Student: One aspartate on the target stands out, because two arginines of the binder reach for the same acid. The target is an acetyltransferase (GNAT) domain-containing protein from Eubacteriales, and the binder is a nanobody.
Target: MCLNEEKWLSDKYEVRKLSESDIPDIFALCKENTLYYQYCPPFVTQDSIREDMNVLPPGKQMEDKHYIGFFDHNKLIAIMDLIERFPDEKTAFIGFFMTNVLIQKRGTVTVAQRIL
Starting nanobody: DVQLVESGGGLVQPGGSLRLSCAASGRTISTYTMGWFRQAPGKEREFVVAINAGGATDDAVSLEGRFTISRDNAKNTVYLQINSLRPEDTAVYYCASMPDIGGRIRTHPGWYEYWGQGTLVTVSS

In silico complex, binder last:
């Protein structure tokens, strides 16, 4: 995951935590990234998004997890699953990052990365 | 309690092949993501390959497809087939498990709950 892209996105777009009510919009964004799921199966479902929003590595708490969205005029254009102080106290782990395909086509942001 | 036990390690020549086994007890593996990791002396533990409960697999790109995972749920065992062995593949190989959550395969070792003791693979130079 490239931290420079996170800073670029947060400088340009509105940022907020995503909730269960956002799942349809998250799904709409993810399902268009068919190339990602060819390399990183299985394909996304609304249930898999819900599970992803709540999953934690051993020893972490929900206070450490930030499932955030980047918005352009109320349109979700990127999502990021961020876990603070993981795997150690000096790092933040990006468990998932994906942008919509329109932003990818403009050559300004990388495609979603494999999750570490 | 859950136990993972690796076997099949040993000394092999470059270009050879080896099959490692990971037998699980105390838990059925059918609903779990199972992974293989390795650790060479002085290096951090690194991801090799994993298989989720649905049978989808994910392998480290740097290993060039030489490592293949399979599972046999009836025997509660996962396997690692290693082909075209190179001296840099010398490492202790670990089996690990985590719950299958959303089908997503996690490649960082911090996601995995249970670990075997490891089996040593040595590729002669």
């Amino acid at each position: 995951m490239c931290l420079n892209e996170e800073k670029w996105l947060s400088d340009k777009y509105e940022v907020r935590k995503l909730s269960e009510s956002d799942i349809p919009d998250i799904f709409a964004l993810c399902k268009e990234n068919t190339l990602y799921y060819q390399y990183c199966p299985p394909f996304v479902t609304q249930d898999s998004i819900r599970e992803d929003m709540n999953v934690l590595p051993p020893g972490k708490q929900m206070e450490d997890k930030h499932y955030i969205g980047f918005f352009d005029h109320n349109k979700l254009i990127a999502i990021m699953d961020l876990i603070e102080r993981f795997p150690d106290e000096k790092t933040a782990f990006i468990g998932f990052f994906m942008t919509n395909v329109l932003i990818q086509k403009r050559g300004t942001v990388t495609v979603a990365q494999r999750i570490l | 309690d859950v136990q993972l036990v690796e076997s099949g390690g040993g000394l092999v020549q470059p270009g050879g092949s080896l099959r490692l086994s990971c037998a699980a007890s105390g838990r059925t593996i059918s609903t779990y993501t199972m992974g293989w990791f390795r650790q060479a002396p002085g290096k951090e533990r690194e991801f090799v390959v994993a298989i989720n409960a649905g049978g989808a697999t994910d392998d480290a790109v740097s290993l060039e497809g030489r490592f293949t995972i399979s599972r046999d749920n009836a025997k509660n065992t996962v396997y690692l087939q290693i082909n075209s062995l190179r001296p840099e593949d010398t490492a202790v190989y670990y089996c690990a498990s985590m719950p299958d959550i959303g089908g997503r395969i996690r490649t960082h070792p911090g996601w995995y709950e249970y670990w075997g003791q490891g089996t040593l693979v040595t590729v002669s130079s």
Numbering runs sequentially along each chain. Which residue is that acid, and what surrounds it?

Tutor: It is the target's Asp52, at a helix. In the starting model, the binder's Arg104 and Arg106, both in CDR3, form salt bridges with it. Farther along CDR3, the binder's Trp111 lies across a greasy patch of the target: Val55, Leu56, Pro57, Ile83, Phe86 and Phe93. In CDR2, the binder's Asp58 pairs with the target's Arg114. The structures are computed models, and whether each substitution helps or hurts binding is likewise a computed prediction that no experiment has confirmed.

Student: Start beside that tryptophan. What does G110S do in CDR3?

Tutor: G110S is predicted to impair binding, so the parent stays as it is. Gly110 only grazes the target's Pro57, Pro58 and Phe86, and the model finds no reliable placement for Ser110. Perhaps even a small added side chain is unwelcome here.

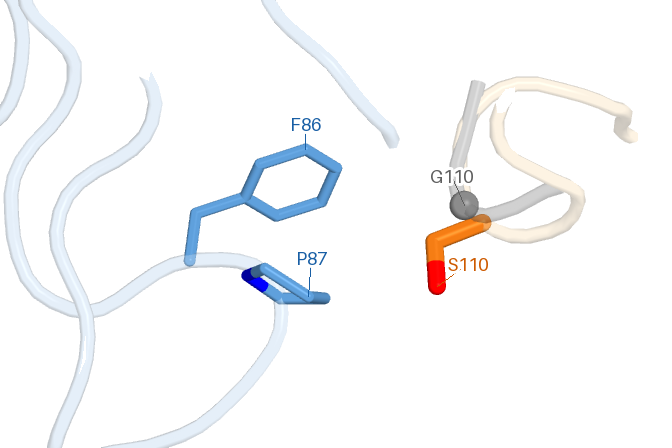
G110S in close-up, with the old side chain in gray, the new one in orange and the target's Phe86 and Pro87 in blue. The close-ups each come from a single predicted structure, whose polar contacts are dashed; the discussion ignores those that don't recur across predictions.

Student: And W111A, which cuts the tryptophan back to a methyl group?

Tutor: The calculation disfavors it, and the parent is kept. Trp111 covers the target's Val55, Leu56, Pro57, Ile83, Phe86 and Phe93, while Ala111 has no dependable modelled position. The likely cause is the loss of a large aromatic surface from a greasy patch.

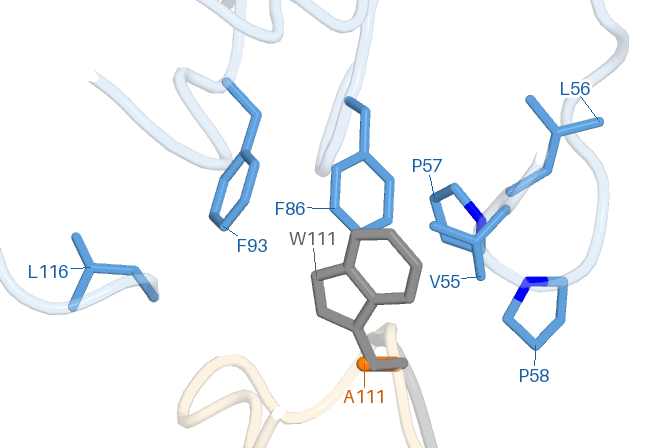
W111A laid onto the earlier design's pose, near the target's Val55, Leu56, Pro57, Pro58, Phe86, Phe93 and Leu116.

Student: R104K keeps the positive charge. Is that enough?

Tutor: Not by this prediction: R104K is expected to impair binding, and the parent is unchanged. Arg104 forms a salt bridge with the target's Asp52 and also packs against Asp52, Phe96 and Ile115. Lys104 cannot be placed with confidence. Charge alone may not replace arginine's broader, flatter end group.

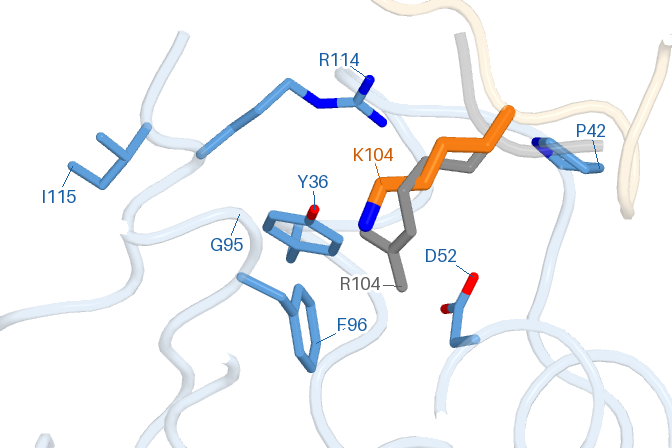
R104K in close-up, with the target's Tyr36, Pro42, Asp52, Gly95, Phe96, Arg114 and Ile115.

Student: What about T107M, which trades a small polar side chain for a longer, greasy one?

Tutor: Binding is predicted to stay about the same, so the substitution is not carried forward. The side chain of Thr107 hydrogen-bonds to the backbone of the target's Ile115 and packs on Leu116. Met107 loses the hydrogen bond but keeps the Leu116 contact, and its extra greasy surface may offset the loss.

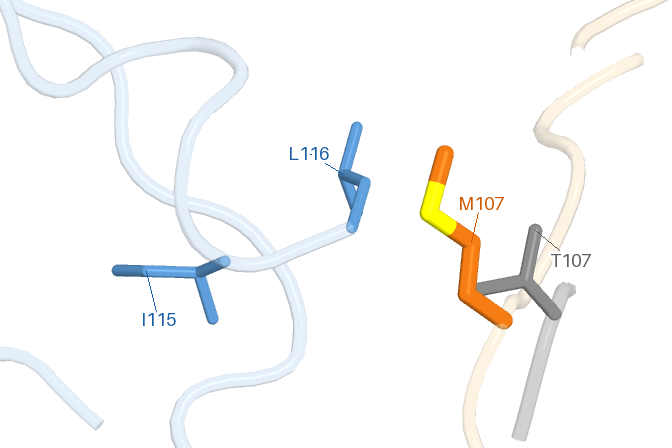
T107M in close-up, beside the target's Ile115 and Leu116.

Student: I101T goes the other way, from greasy to polar, near the start of CDR3. How does it fare?

Tutor: I101T is predicted to improve binding, and it becomes the new parent. Ile101 packs on the target's Glu51 and Val55; Thr101 keeps only Val55. The contacts at this position therefore don't explain the gain. A smaller, more polar side chain may simply sit more easily near an acid such as Glu51.

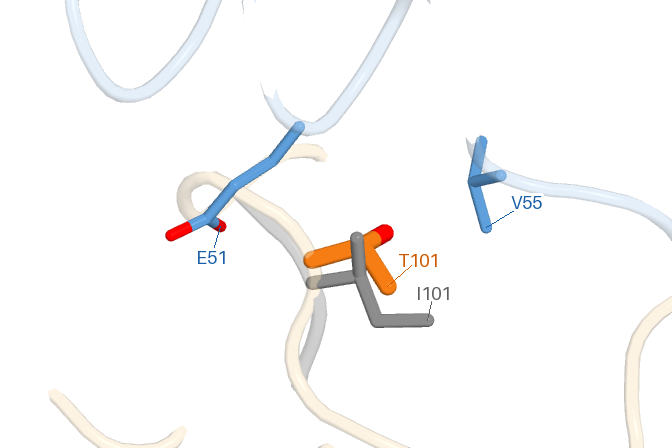
I101T in close-up, with the target's Glu51 and Val55.

Student: With Thr101 in place, what does T57M do in CDR2?

Tutor: Almost nothing: the calculation separates it from the parent by no clear margin, and the parent stands. Neither Thr57 nor Met57 holds a steady contact with the target, which fits the flat result.

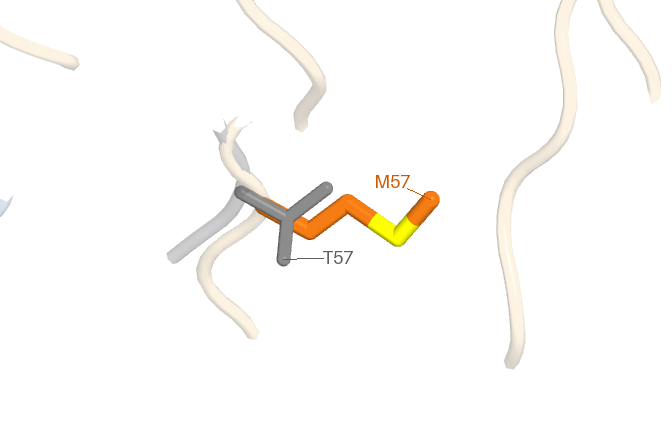
T57M in close-up, with no target residue near enough to be drawn.

Student: Could a long, flexible greasy side chain stand in for the tryptophan, as in W111M?

Tutor: W111M is strongly disfavored by the calculation, and the parent remains. In this parent, Trp111 packs on the target's Val55, Leu56, Pro57, Ile83 and Phe86. Met111 is greasy too, yet the model gives it no trustworthy position. That suggests hydrophobic character without the broad aromatic ring is insufficient.

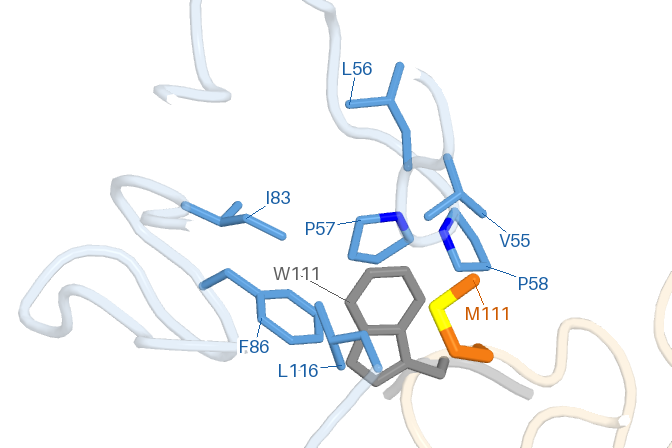
W111M in close-up, with the target's Val55, Leu56, Pro57, Pro58, Ile83, Phe86 and Leu116.

Student: Next door, G110I puts a bulky greasy group where the glycine was. Does the nearby greasy patch welcome it?

Tutor: No, G110I is predicted to impair binding by a large margin, and it is dropped. Gly110 makes only slight contact with the target's Pro57, Pro58 and Phe86, and Ile110 has no settled placement. As with G110S, added bulk is a plausible culprit.

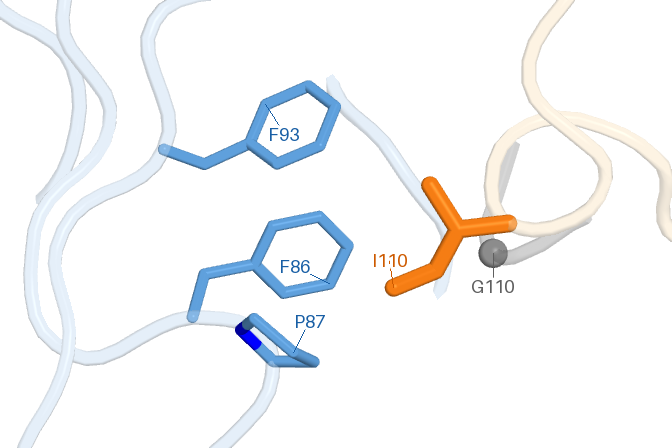
G110I in close-up, with the target's Phe86, Pro87 and Phe93.

Student: Does R104K look any different now that the parent carries Thr101?

Tutor: It is again predicted to impair binding, so Arg104 stays. In this parent, Arg104 hydrogen-bonds to the target's Tyr36, forms a salt bridge with Asp52 and packs on Phe96. Lys104 once more lacks a reliable pose. The same inference holds: a positive charge by itself seems not to be enough.

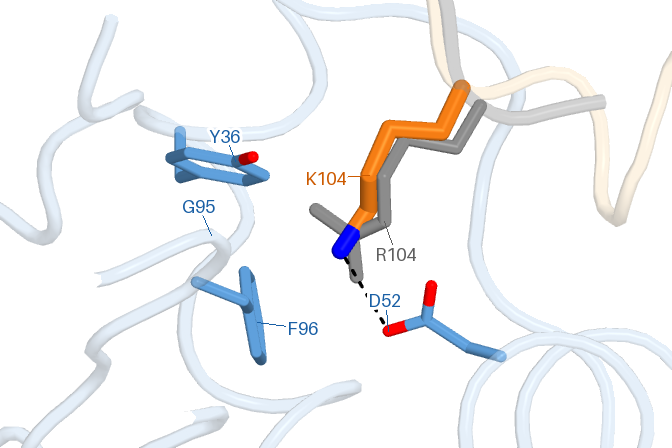
R104K in the Thr101 background, with the target's Tyr36, Asp52, Gly95 and Phe96.

Student: E113Q removes a negative charge at the end of CDR3 while barely changing the size. What follows?

Tutor: E113Q is favored by the calculation and joins I101T in the new parent. Glu113 merely brushes the target's Pro58, and Gln113 has no steady contact in this model. The new contacts appear elsewhere: the binder's Ala56 packs on the target's Pro42, and Arg104 adds a salt bridge with Asp81. Losing a negative charge may suit a site containing Glu51, Asp52 and Asp81, although the local contacts don't prove it.

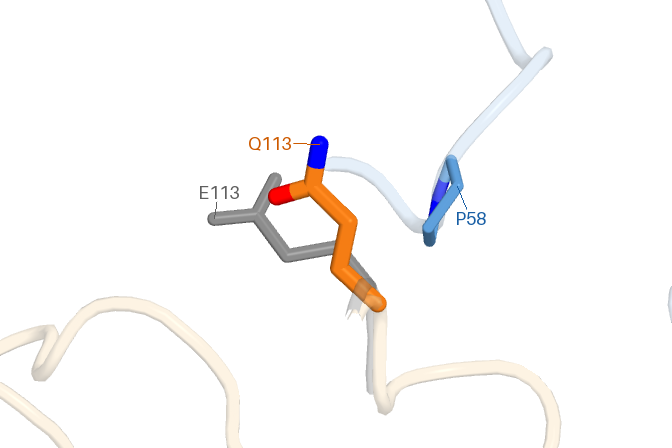
E113Q in close-up, with the target's Pro58.

Student: Leucine is compact and greasy. Does W111L work in this parent?

Tutor: W111L is predicted to impair binding badly, and the parent holds. Trp111 still packs on the target's Val55, Leu56, Pro57, Ile83 and Phe86, whereas Leu111 has no credible modelled placement. Alanine, methionine and leucine all lack the aromatic ring, and all are disfavored here.

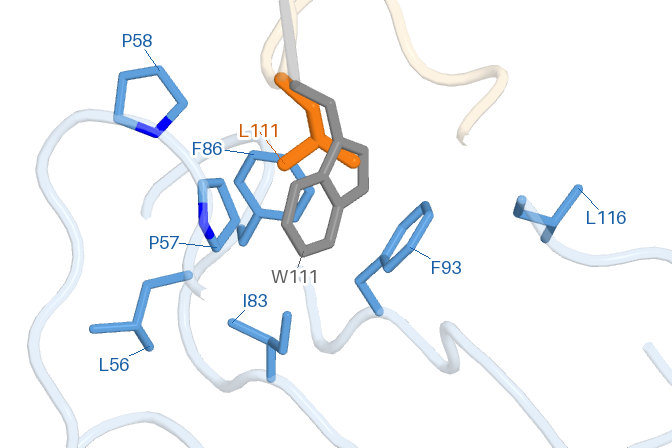
W111L laid onto the earlier design's pose, with the target's Leu56, Pro57, Pro58, Ile83, Phe86, Phe93 and Leu116.

Student: Now the second arginine. R106Q gives up its charge, and so its salt bridge. What is the verdict?

Tutor: R106Q is predicted to improve binding by a large margin, and it enters the parent. Arg106 holds a salt bridge with the target's Asp52; Gln106 only skims Val55. Meanwhile, Arg104 packs on Asp52 and gains a hydrogen bond to it from its own backbone, and the binder's Ile105 packs on Pro42. The backbone hydrogen bond from Gly102 to Glu51 is lost. One reading is that removing a competing positive charge leaves Asp52 to Arg104.

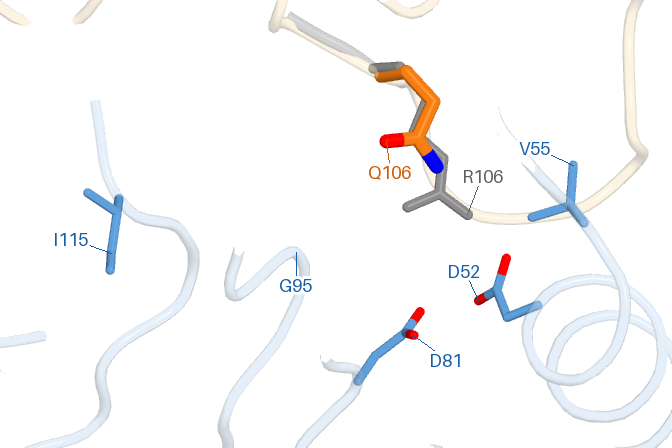
R106Q in close-up, with the target's Asp52, Val55, Asp81, Gly95 and Ile115.

Student: Back in CDR2, what does A56S change?

Tutor: Its predicted binding is about level with the parent's, so Ala56 is retained. Ala56 packs on the target's Pro42, and Ser56 touches both Pro41 and Pro42. The two side chains are similarly small, which may be why little changes.

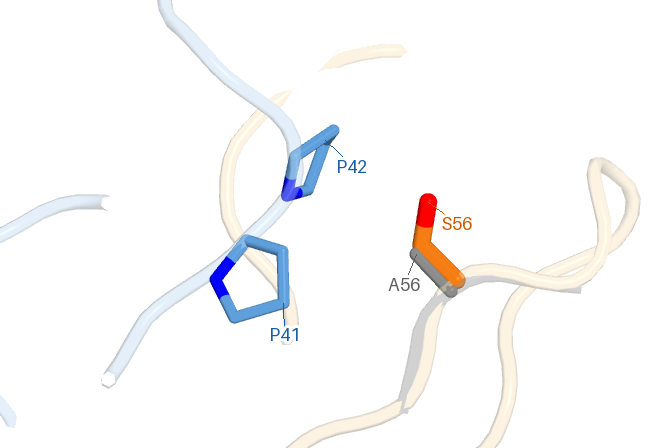
A56S in close-up, with the target's Pro41 and Pro42.

Student: R104Y swaps the charge for an aromatic ring. Can tyrosine hold the acids?

Tutor: The calculation disfavors R104Y heavily, and the parent keeps Arg104. That arginine has salt bridges with the target's Asp52 and Asp81. Tyr104 retains the packing on Asp52 and Phe96 and the backbone hydrogen bond to Asp52, and it hydrogen-bonds to Asp81. What it lacks is a positive charge to pair with the two acids, the likeliest reason for the drop.

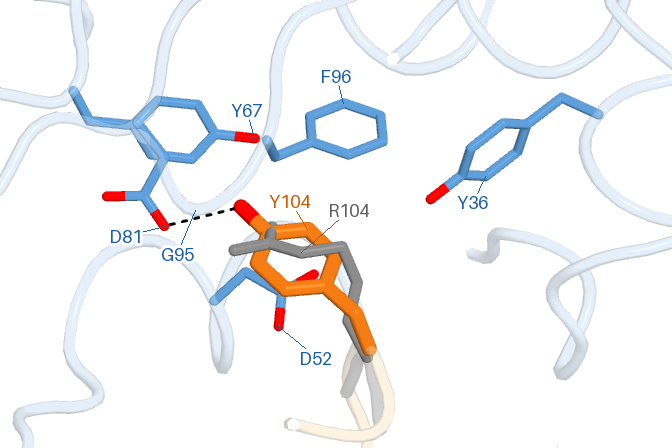
R104Y in close-up, with the target's Tyr36, Asp52, Tyr67, Asp81, Gly95 and Phe96.

Student: If position 106 can be neutral, does Q106Y work as well?

Tutor: Q106Y is predicted to impair binding severely, so Gln106 stays. Tyr106 grazes the target's Asp52, Val55, Asp81 and Gly95, more neighbors than Gln106 touches. Elsewhere, Arg104 gains a hydrogen bond to Tyr36, Trp111 packs on Phe93, and Gly102 regains its backbone hydrogen bond to Glu51. But Arg104 loses its packing on Asp52 and its backbone hydrogen bond there, and Ala56 loses Pro42. Tyrosine's bulk may disturb Arg104's arrangement.

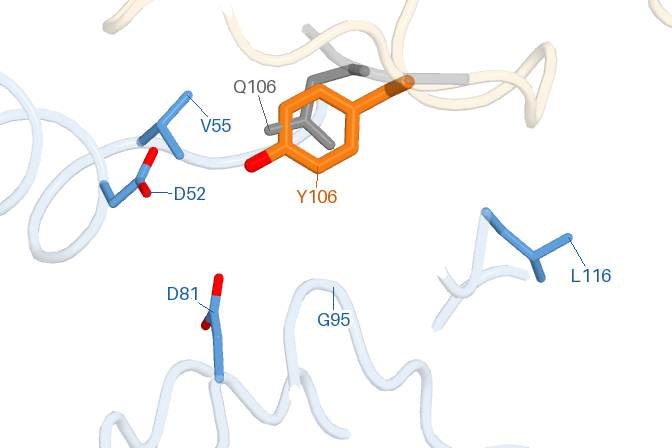
Q106Y in close-up, with the target's Asp52, Val55, Asp81, Gly95 and Leu116.

Student: So which design comes out best overall?

Tutor: The parent carrying I101T/E113Q/R106Q, which is predicted to bind far better than the starting nanobody.
Final nanobody: DVQLVESGGGLVQPGGSLRLSCAASGRTISTYTMGWFRQAPGKEREFVVAINAGGATDDAVSLEGRFTISRDNAKNTVYLQINSLRPEDTAVYYCASMPDTGGRIQTHPGWYQYWGQGTLVTVSS

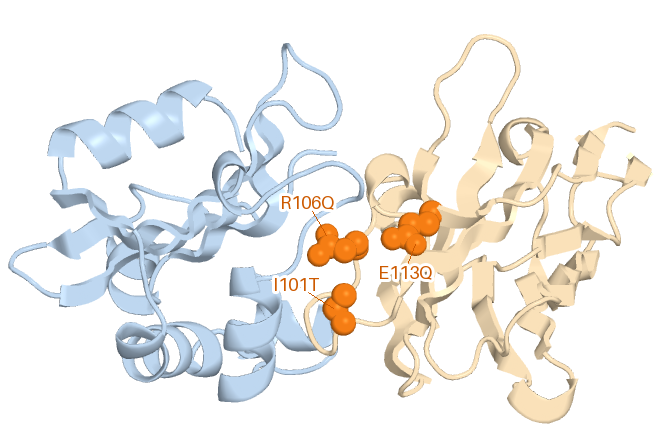
The whole final complex, with the target in pale blue, the binder in pale orange and the side chains that differ from the start as orange spheres.

Student: What, then, does this target want from a binder?

Tutor: The predictions favor a broad aromatic side chain at 111, over the target's Val55, Leu56, Pro57, Ile83 and Phe86; smaller or non-aromatic replacements fare poorly. They favor arginine at 104, facing Asp52 and Asp81, over both lysine and tyrosine. At 106 they favor neutral glutamine over arginine, but not bulky tyrosine, so neutrality alone is not the rule. Glycine suits 110, where both larger side chains tried are disfavored.

Threonine at 101 and glutamine at 113 are each favored over the original residue, though their own contacts explain little. Positions 56, 57 and 107 tolerate the single change tried at each. Asp58, paired with the target's Arg114, and His108, packed on Pro87 and Phe93, look useful in the final model, but no substitution tests them. The main things to avoid are shrinking the tryptophan, replacing Arg104 and adding bulk at 110.